Sequence edits in a minibinder against Ig domain containing protein 7

The target was Ig domain containing protein 7 from Psoroptidia, or possibly one domain of it.

Target sequence: MIPVAEIVGGPNVFVRLGEPINLTCLITSSPEPPSFVFWYHNHRMINYDYQNSDQGQIHLQKSLDRSDTIFSRLMITKAKLDHSGNYTCSPSNAESTHTYVHVLQGQ

Starting binder sequence: MRHIEVPLYDDGRKIATLHAFIDDDDGRRVVRRAAVNILLDPDTQRQVPFDEERLDELFREADGDRSVDDDDELIAVLKSALSPIIRRFFQ

Structure prediction before any mutation:
């Protein structure tokens, strides 16, 4: 079996300015889970360490329902206009997949 | 690019896994990327990734060398450079 990655709700995700951005990368057909999943925004690695941990987090989570399925969740606390753009999910065991996020400015 | 996994323990209990992504460059080992996966529960890990630019900053702060000629030394220096960040997630 060859693992496959897909971002839920792609190819375009729309978020209002100031609201959270939650992207889920679903990795299926993966009986051996990925060791890691990297996320990129416009080709720059997304890093939430101690200096900016209140701005977002990245989680890797096993599916409770399917033993061959893993989620990687990118959680951004508050959408800013510069959060618009390409988001790539890059698991260690599957080809990368991407979506576009569009942050919508209010009236 | 080679991938090395290093389990991290606190008081005999595994708390995280360090992932290092290493190139062999002109006889030296160079860490290009890293990630620390912090175990939150049996099914969930928090992942903290480090790109090359961030690693350069951390190694400078730790007065360490990101490029060495042997894997064991590289892992030791990487652990030292990341140790302050890892401790923050358990405080």
């Amino acid at each position: 079996m060859i693992p496959v990655a897909e971002i839920v709700g792609g190819p375009n995700v729309f978020v209002r300015l100031g609201e959270p951005i939650n992207l889920t990368c679903l990795i299926t057909s993966s009986p051996e889970p990925p060791s890691f999943v990297f996320w990129y925004h416009n080709h720059r690695m997304i890093n939430y360490d101690y200096q900016n941990s209140d701005q977002g987090q990245i989680h890797l989570q096993k599916s409770l329902d399917r033993s061959d399925t893993i989620f990687s969740r990118l959680m951004i606390t508050k959408a800013k206009l510069d959060h618009s753009g390409n988001y790539t999910c890059s698991p260690s065991n599957a080809e990368s997949t991407h979506t576009y996020v569009h942050v919508l400015q209010g009236q | 690019m080679r991938h090395i996994e290093v389990p991290l323990y606190d008081d005999g209990r595994k708390i995280a896994t360090l992932h290092a992504f290493i190139d062999d460059d002109d006889g030296r080992r160079v860490v290009r990327r890293a990630a620390v996966n912090i175990l939150l529960d049996p099914d969930t890990q928090r992942q903290v990734p480090f790109d090359e630019e961030r690693l350069d900053e951390l190694f400078r702060e730790a007065d360490g060398d990101r490029s060495v000629d042997d894997d064991d030394e590289l892992i030791a220096v990487l652990k030292s450079a990341l140790s302050p960040i890892i401790r923050r997630f358990f405080q």

All structures and outcomes below were predicted by computation, and none was tested experimentally.

1. The first variant changed binder E to Y at position 5 and V to W at position 48. E5 had hydrogen-bonded to target S35, and V48 had rested against target D49. The pair was predicted to be neutral, so the starting design remained the template. Y5 found no lasting partner and W48 met target Y48, so gains and losses may have cancelled.

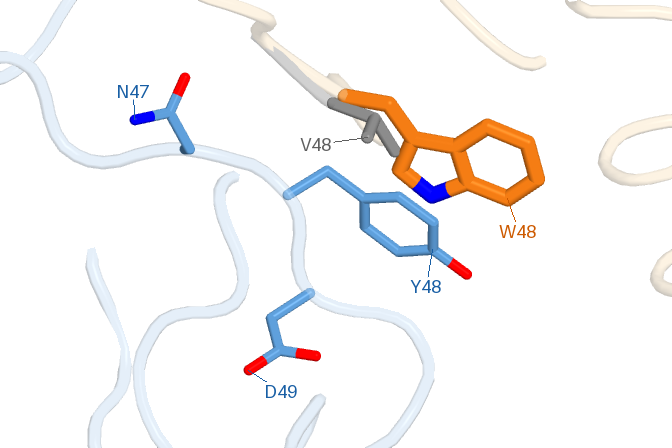
V to W at position 48, with the old side chain gray, the new one orange and target N47, Y48 and D49 blue. In every panel, a dashed line is a polar contact in that particular model; some don't hold up in repeat predictions, and the text doesn't count them.

2. Next came H to N at position 19, which had touched target S35 and F36, and F to L at position 59, which lacked a stable target contact. The edits were predicted to be beneficial and entered the template. N19 kept only target F36, while binder T44 and Q47 gained packing, perhaps because their strand sat better.

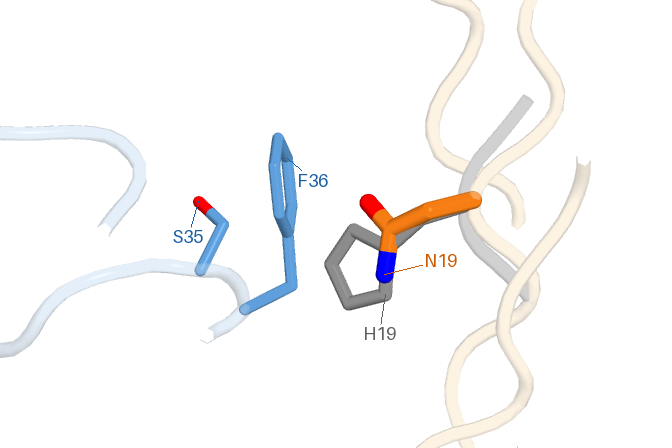
H to N at position 19, near target S35 and F36.

3. This variant combined P to H at position 49 with D to Y at position 51. P49 had contacted target F38, N47 and Y48; D51 had touched target M45 and hydrogen-bonded to N47. It was predicted to be severely damaging. H49 reached the backbone of target V37 and I46, but the hydrogen bonds to target Y48 and N47 disappeared, probably outweighing that gain.

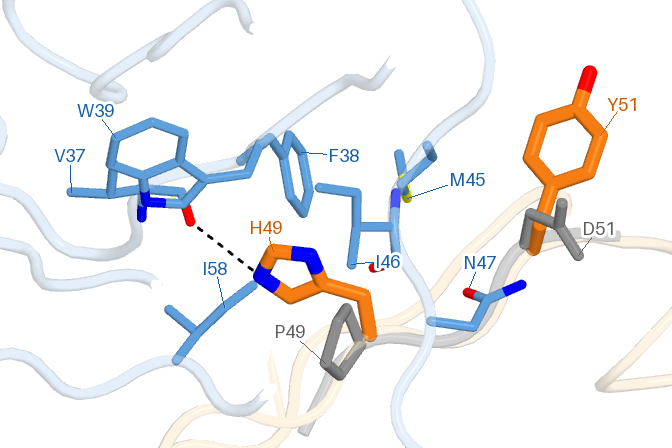
P to H at position 49 and D to Y at position 51, with target V37, F38, M45, I46 and N47.

4. The edit D to H at position 51 replaced the same partner of target N47, while R to L at position 88 replaced an arginine hydrogen-bonded to target Y48 and Y50. Together they were predicted to be deleterious. H51 kept the backbone bond to target N47, and L88 merely lay against target Y50. Losing either side chain's hydrogen bonds could explain the decline.

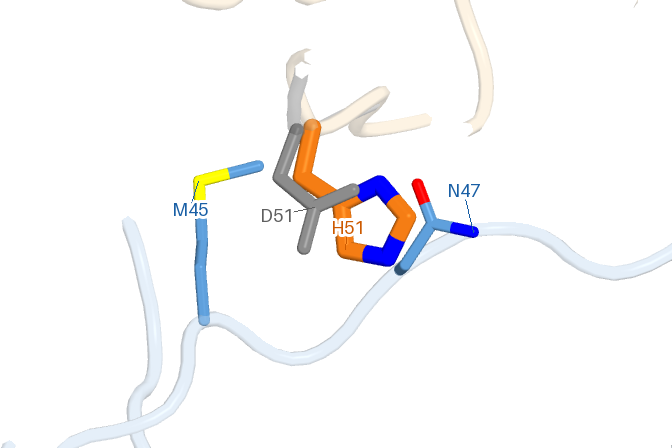
D to H at position 51, beside target M45 and N47.

5. Here D to A at position 51, next to target M45 and N47, accompanied E to A at position 61, which had grazed target Y50. The combination was predicted to be damaging. A51 retained the backbone bond to target N47, but a methyl group cannot accept a hydrogen bond, suggesting that the aspartate side chain mattered.

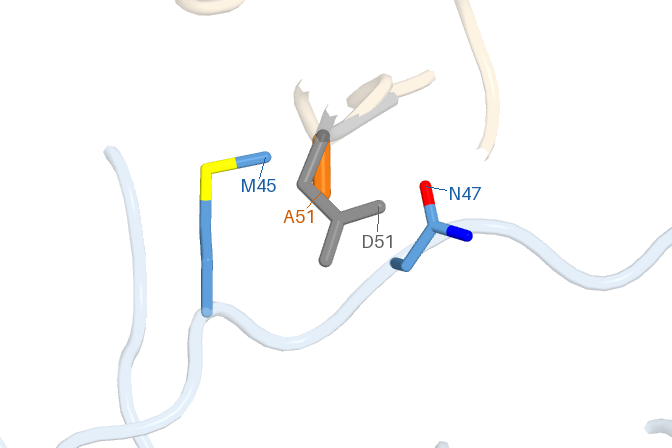
D to A at position 51, beside target M45 and N47.

6. The edits were Q to F at position 47, which had lain against target F36, V37, I58 and L60, and L to Y at position 58, which had no persistent target contact. Predicted to be advantageous, this variant became the template. F47 added target F38 and kept its backbone pairing with target I58, while binder Y58 hydrogen-bonded to target D49 and Q51. Either aromatic packing or the new polar contacts may have helped.

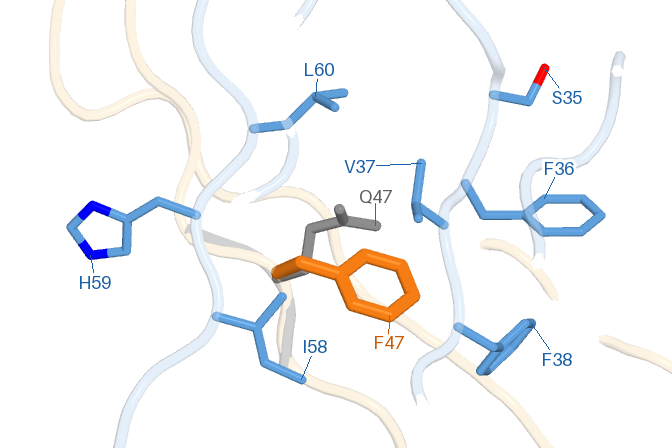
Q to F at position 47, among target F36, V37, F38, I58 and L60.

7. R to N at position 46 was paired with F to T at position 47. R46 had lain along target Q57 and H59, and F47 against the target's hydrophobic patch of F36, V37, F38 and I58. The effect was predicted to be strongly deleterious. N46 kept only target H59 and T47 only target I58, so the shorter side chains probably covered too little surface.

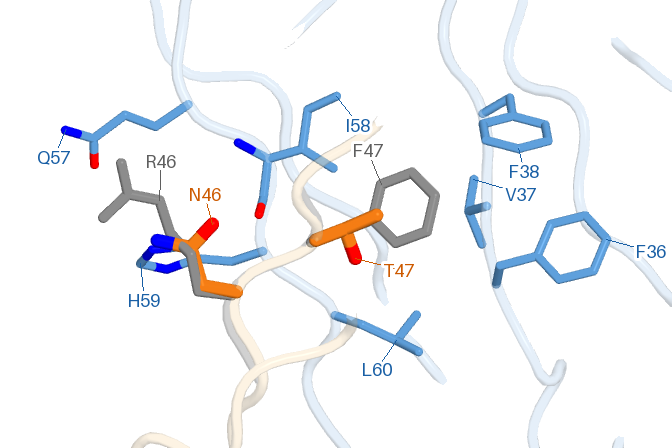
F to T at position 47 and R to N at position 46, with target F36, F38, Q57, I58 and H59.

8. This variant carried R to H at position 46, the neighbor of target Q57 and H59, and R to L at position 88, then against target Y50. It was predicted to be damaging. H46 kept both neighbors, but L88 only brushed target Y48, and binder P49 and D51 left target M45. Those packing losses may have been responsible.

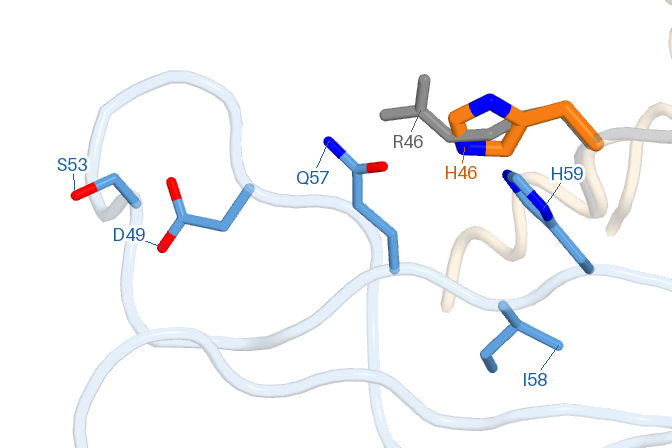
R to H at position 46, near target Q57 and H59.

9. The next edits were N to F at position 37 and R to N at position 54. N37 had hydrogen-bonded to the backbone of target S35, and R54 had formed a salt bridge with target D49. They were predicted to be highly damaging. No reliable binding arrangement emerged, so contacts could not show whether added bulk or lost charge was at fault.

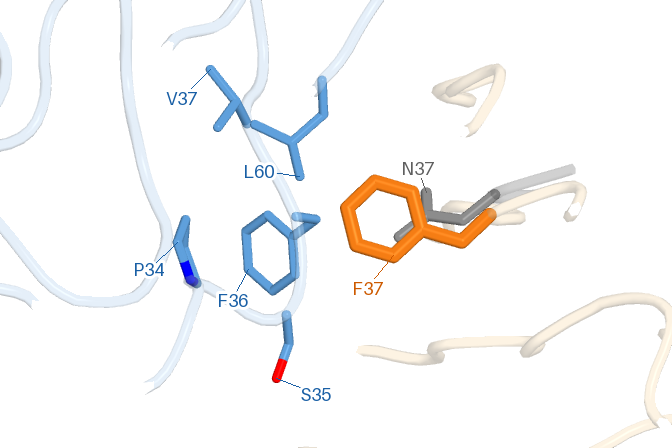
N to F at position 37, near target S35 and F36.

10. T to S at position 44, which had skimmed target H59, L60 and Q61, came with F to Q at position 47, on the hydrophobic patch. The variant was predicted to be strongly deleterious. S44 remained peripheral, while Q47 bonded to the backbone of target V37 but lost target F38. Reduced hydrophobic cover was a plausible cost in this template.

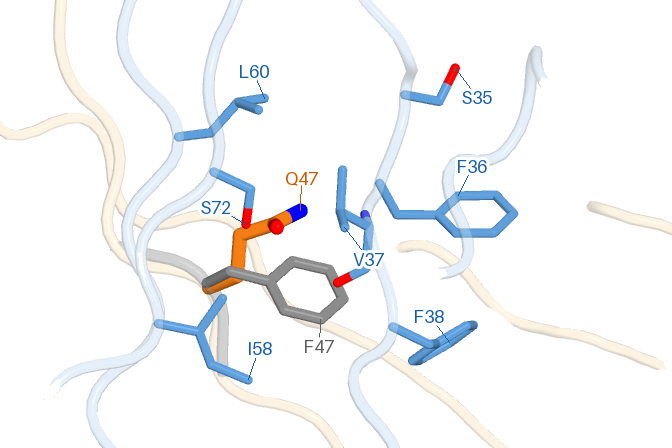
F to Q at position 47, with target F36, V37, F38, I58 and L60.

11. F to Q at position 47 was then combined with R to G at position 54, replacing the ring on the patch and the salt-bridge partner of target D49. This pairing was predicted to be severely damaging. Q47 again missed target F38, and G54 scarcely reached target N47. Besides removing the charge, glycine may have loosened the binder's first helix.

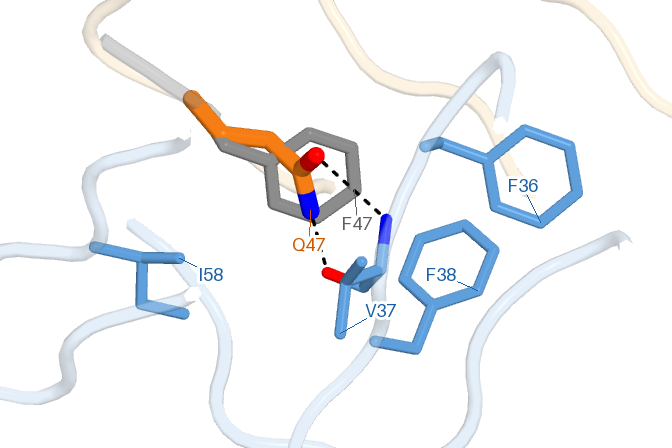
F to Q at position 47, with target F36, V37, F38 and I58.

12. The edit R to K was made at both position 46, against target Q57 and H59, and position 54, paired with target D49. Although charge was conserved, the result was predicted to be highly deleterious. The binder could not be placed with confidence. Arginine's reach or hydrogen-bonding geometry may have mattered at one or both sites.

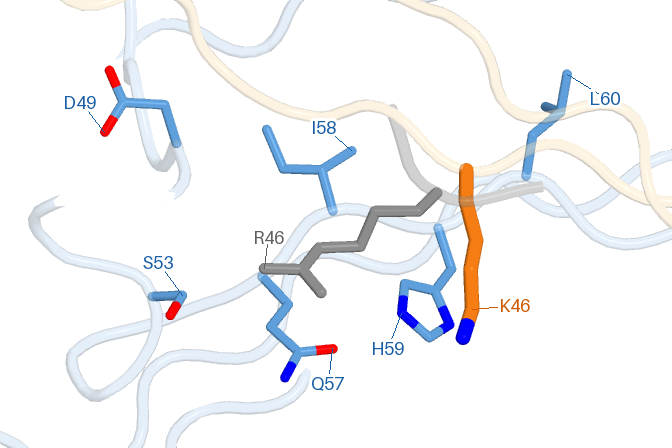
R to K at position 46, with the variant laid onto the earlier design's pose near target Q57 and H59.

13. V to L at position 48 joined P to Q at position 49. V48 had touched target D49, and P49 target F38, M45 and N47. These edits were predicted to be beneficial and were carried forward. L48 packed against target Y48. Q49 contacted target F38, M45 and I58, hydrogen-bonded to the backbone of target W39 and I46, and paired backbones with target Y48. Unlike proline, glutamine can donate hydrogen bonds, which probably helped anchor the strand even as binder R54 lost its salt bridge.

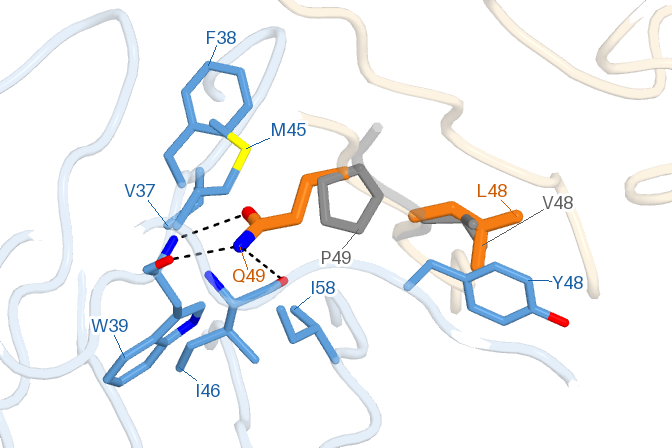
P to Q at position 49 and V to L at position 48, with target F38, W39, M45, I46, Y48 and I58.

14. This variant changed A to G at position 35, which had touched target F38, and F to Y at position 47, on the hydrophobic patch. Both together were predicted to be tolerated, and the template stayed unchanged. Both positions gave up packing against target F38, but Y47 bonded to the backbone of target V37, possibly in compensation.

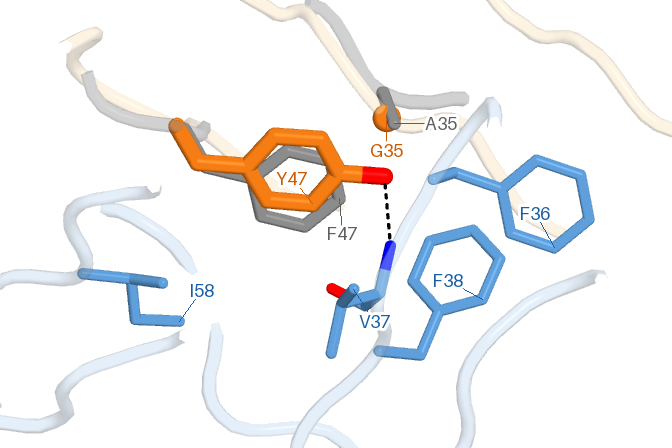
F to Y at position 47 and A to G at position 35, with target F36, V37, F38 and I58.

15. K to R at position 14, which had no regular target partner, accompanied F to Q at position 47, still against target F36, V37, F38 and I58. The variant was predicted to be advantageous and became the template. R14 made no lasting contact, while Q47 touched target F36 and I58 and bonded to the backbone of target V37. In contrast to variants 10 and 11, binder Q49 now lay against target F38 and I58, perhaps making the ring dispensable. The companion edits also differed, however, so the cause was not isolated.

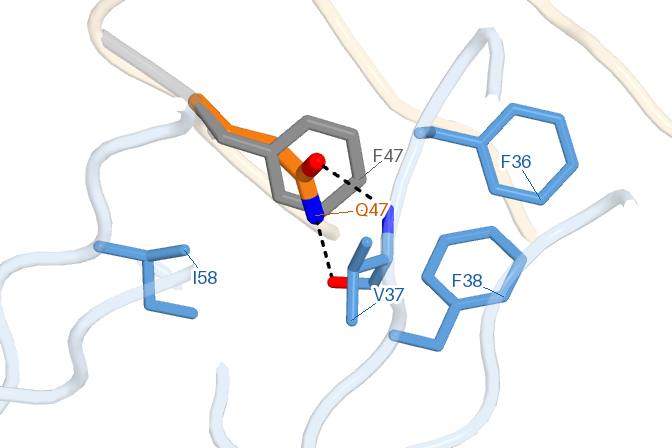
F to Q at position 47, beside target F36, V37, F38 and I58.

16. R to K at position 46, along target Q57 and H59, was tried with R to H at position 88, against target Y50. The change was predicted to be neutral and was not kept. K46 hydrogen-bonded to target Q57 and still touched H59, while H88 had no stable contact. Lysine apparently sufficed here, hinting that position 54 had contributed to the decline in variant 12.

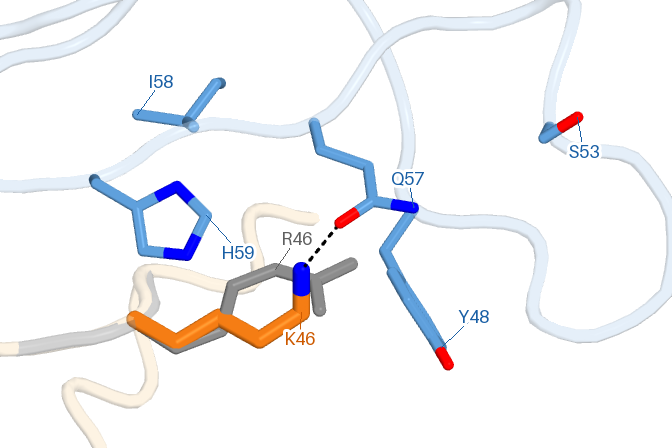
R to K at position 46, near target Q57 and H59.

17. The edits were R to L at position 46, beside target Q57 and H59, and Q to A at position 49, whose side chain had bonded to target W39 and I46. They were predicted to be severely deleterious. L46 lost target Q57, and A49 kept only target F38 and the backbone pairing with Y48. Removing the glutamine's bonds and packing was probably a substantial part of the cost.

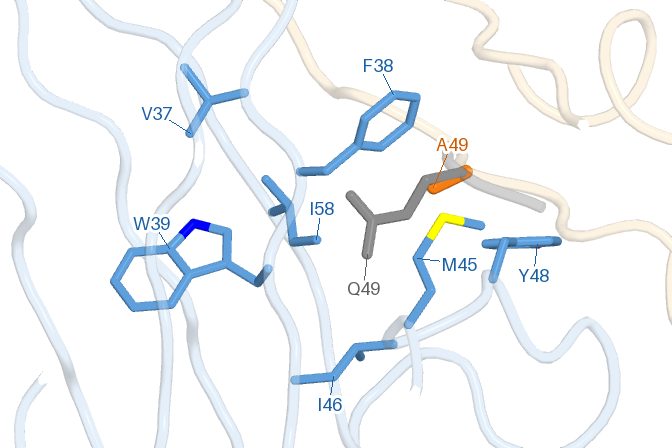
Q to A at position 49, with target F38, W39, I46 and Y48.

18. A to L at position 35, against target F36 and F38, came with D to S at position 51, against target M45 and N47. The pair was predicted to be damaging. L35 kept both aromatic partners, and S51 preserved the hydrogen bonds to target N47 but lost M45. That loss, or crowding by leucine as binder Q47 left target F36, might account for the result.

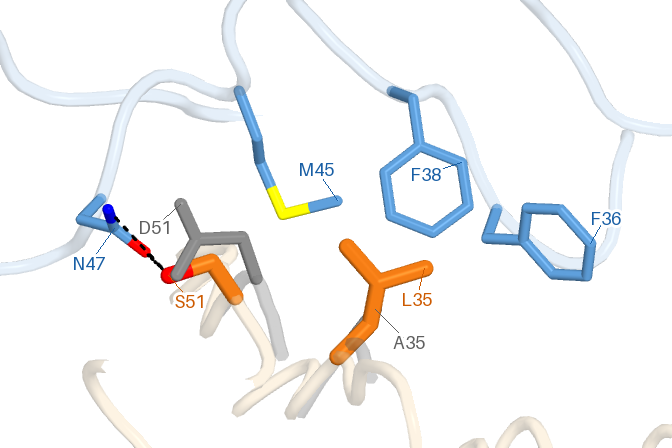
D to S at position 51 and A to L at position 35, with target F36, F38, M45 and N47.

19. The edit Q to W was made at positions 47 and 49, where both glutamines had touched target I58 and hydrogen-bonded to the target's backbone. This was predicted to be highly damaging. No dependable complex was obtained, though two large rings may simply have been too bulky for the space.

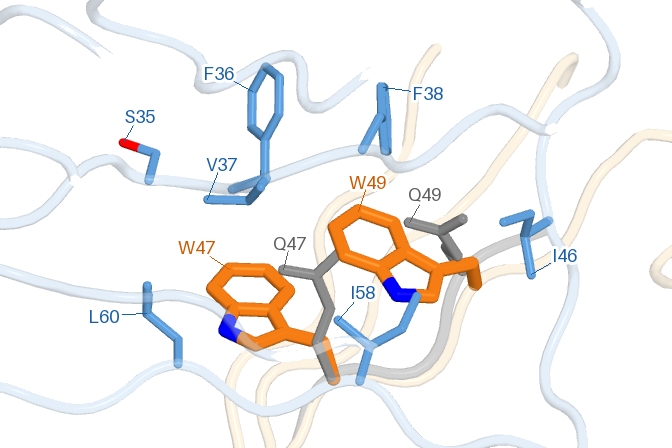
Q to W at positions 47 and 49, near target F36, V37, F38, I46 and I58.

The best design overall was variant 15, predicted to be far better than the start and to have a confidently modelled interface. It carried R14, N19, L48, Q49, Y58 and L59, with position 47 restored to its original glutamine.

Final binder sequence: MRHIEVPLYDDGRRIATLNAFIDDDDGRRVVRRAAVNILLDPDTQRQLQFDEERLDEYLREADGDRSVDDDDELIAVLKSALSPIIRRFFQ

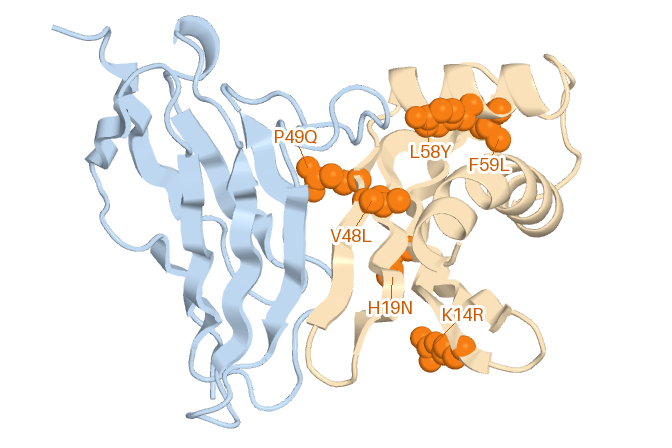
The whole final complex, with the target pale blue, the binder pale orange and the side chains that differ from the start as orange spheres.

The predictions favored a binder whose residues 43 to 49 paired backbones with target K62, L60, I58 and Y48. Along this stretch they favored glutamine at 49, which combined packing with bonds to the target's backbone, and a long basic side chain at 46. Position 47 appeared to depend on context, suiting phenylalanine alongside binder P49 and accepting glutamine alongside Q49. Binder N19, F21, R33 and a small A35 covered target F36 and F38, while the hydrophobic binder residues L48, F50, I85 and F89 gathered around target Y48. Aspartate at 51 and arginine at 54 were favored near target N47, and every variant that replaced either fared worse.

The predictions disfavored variants with shorter, uncharged residues at 46, threonine at 47, alanine or histidine at 49, added bulk at 35 or 37, leucine at 88, or tryptophans at both 47 and 49. Because the edits always came in pairs, each of these single-position preferences remained an inference.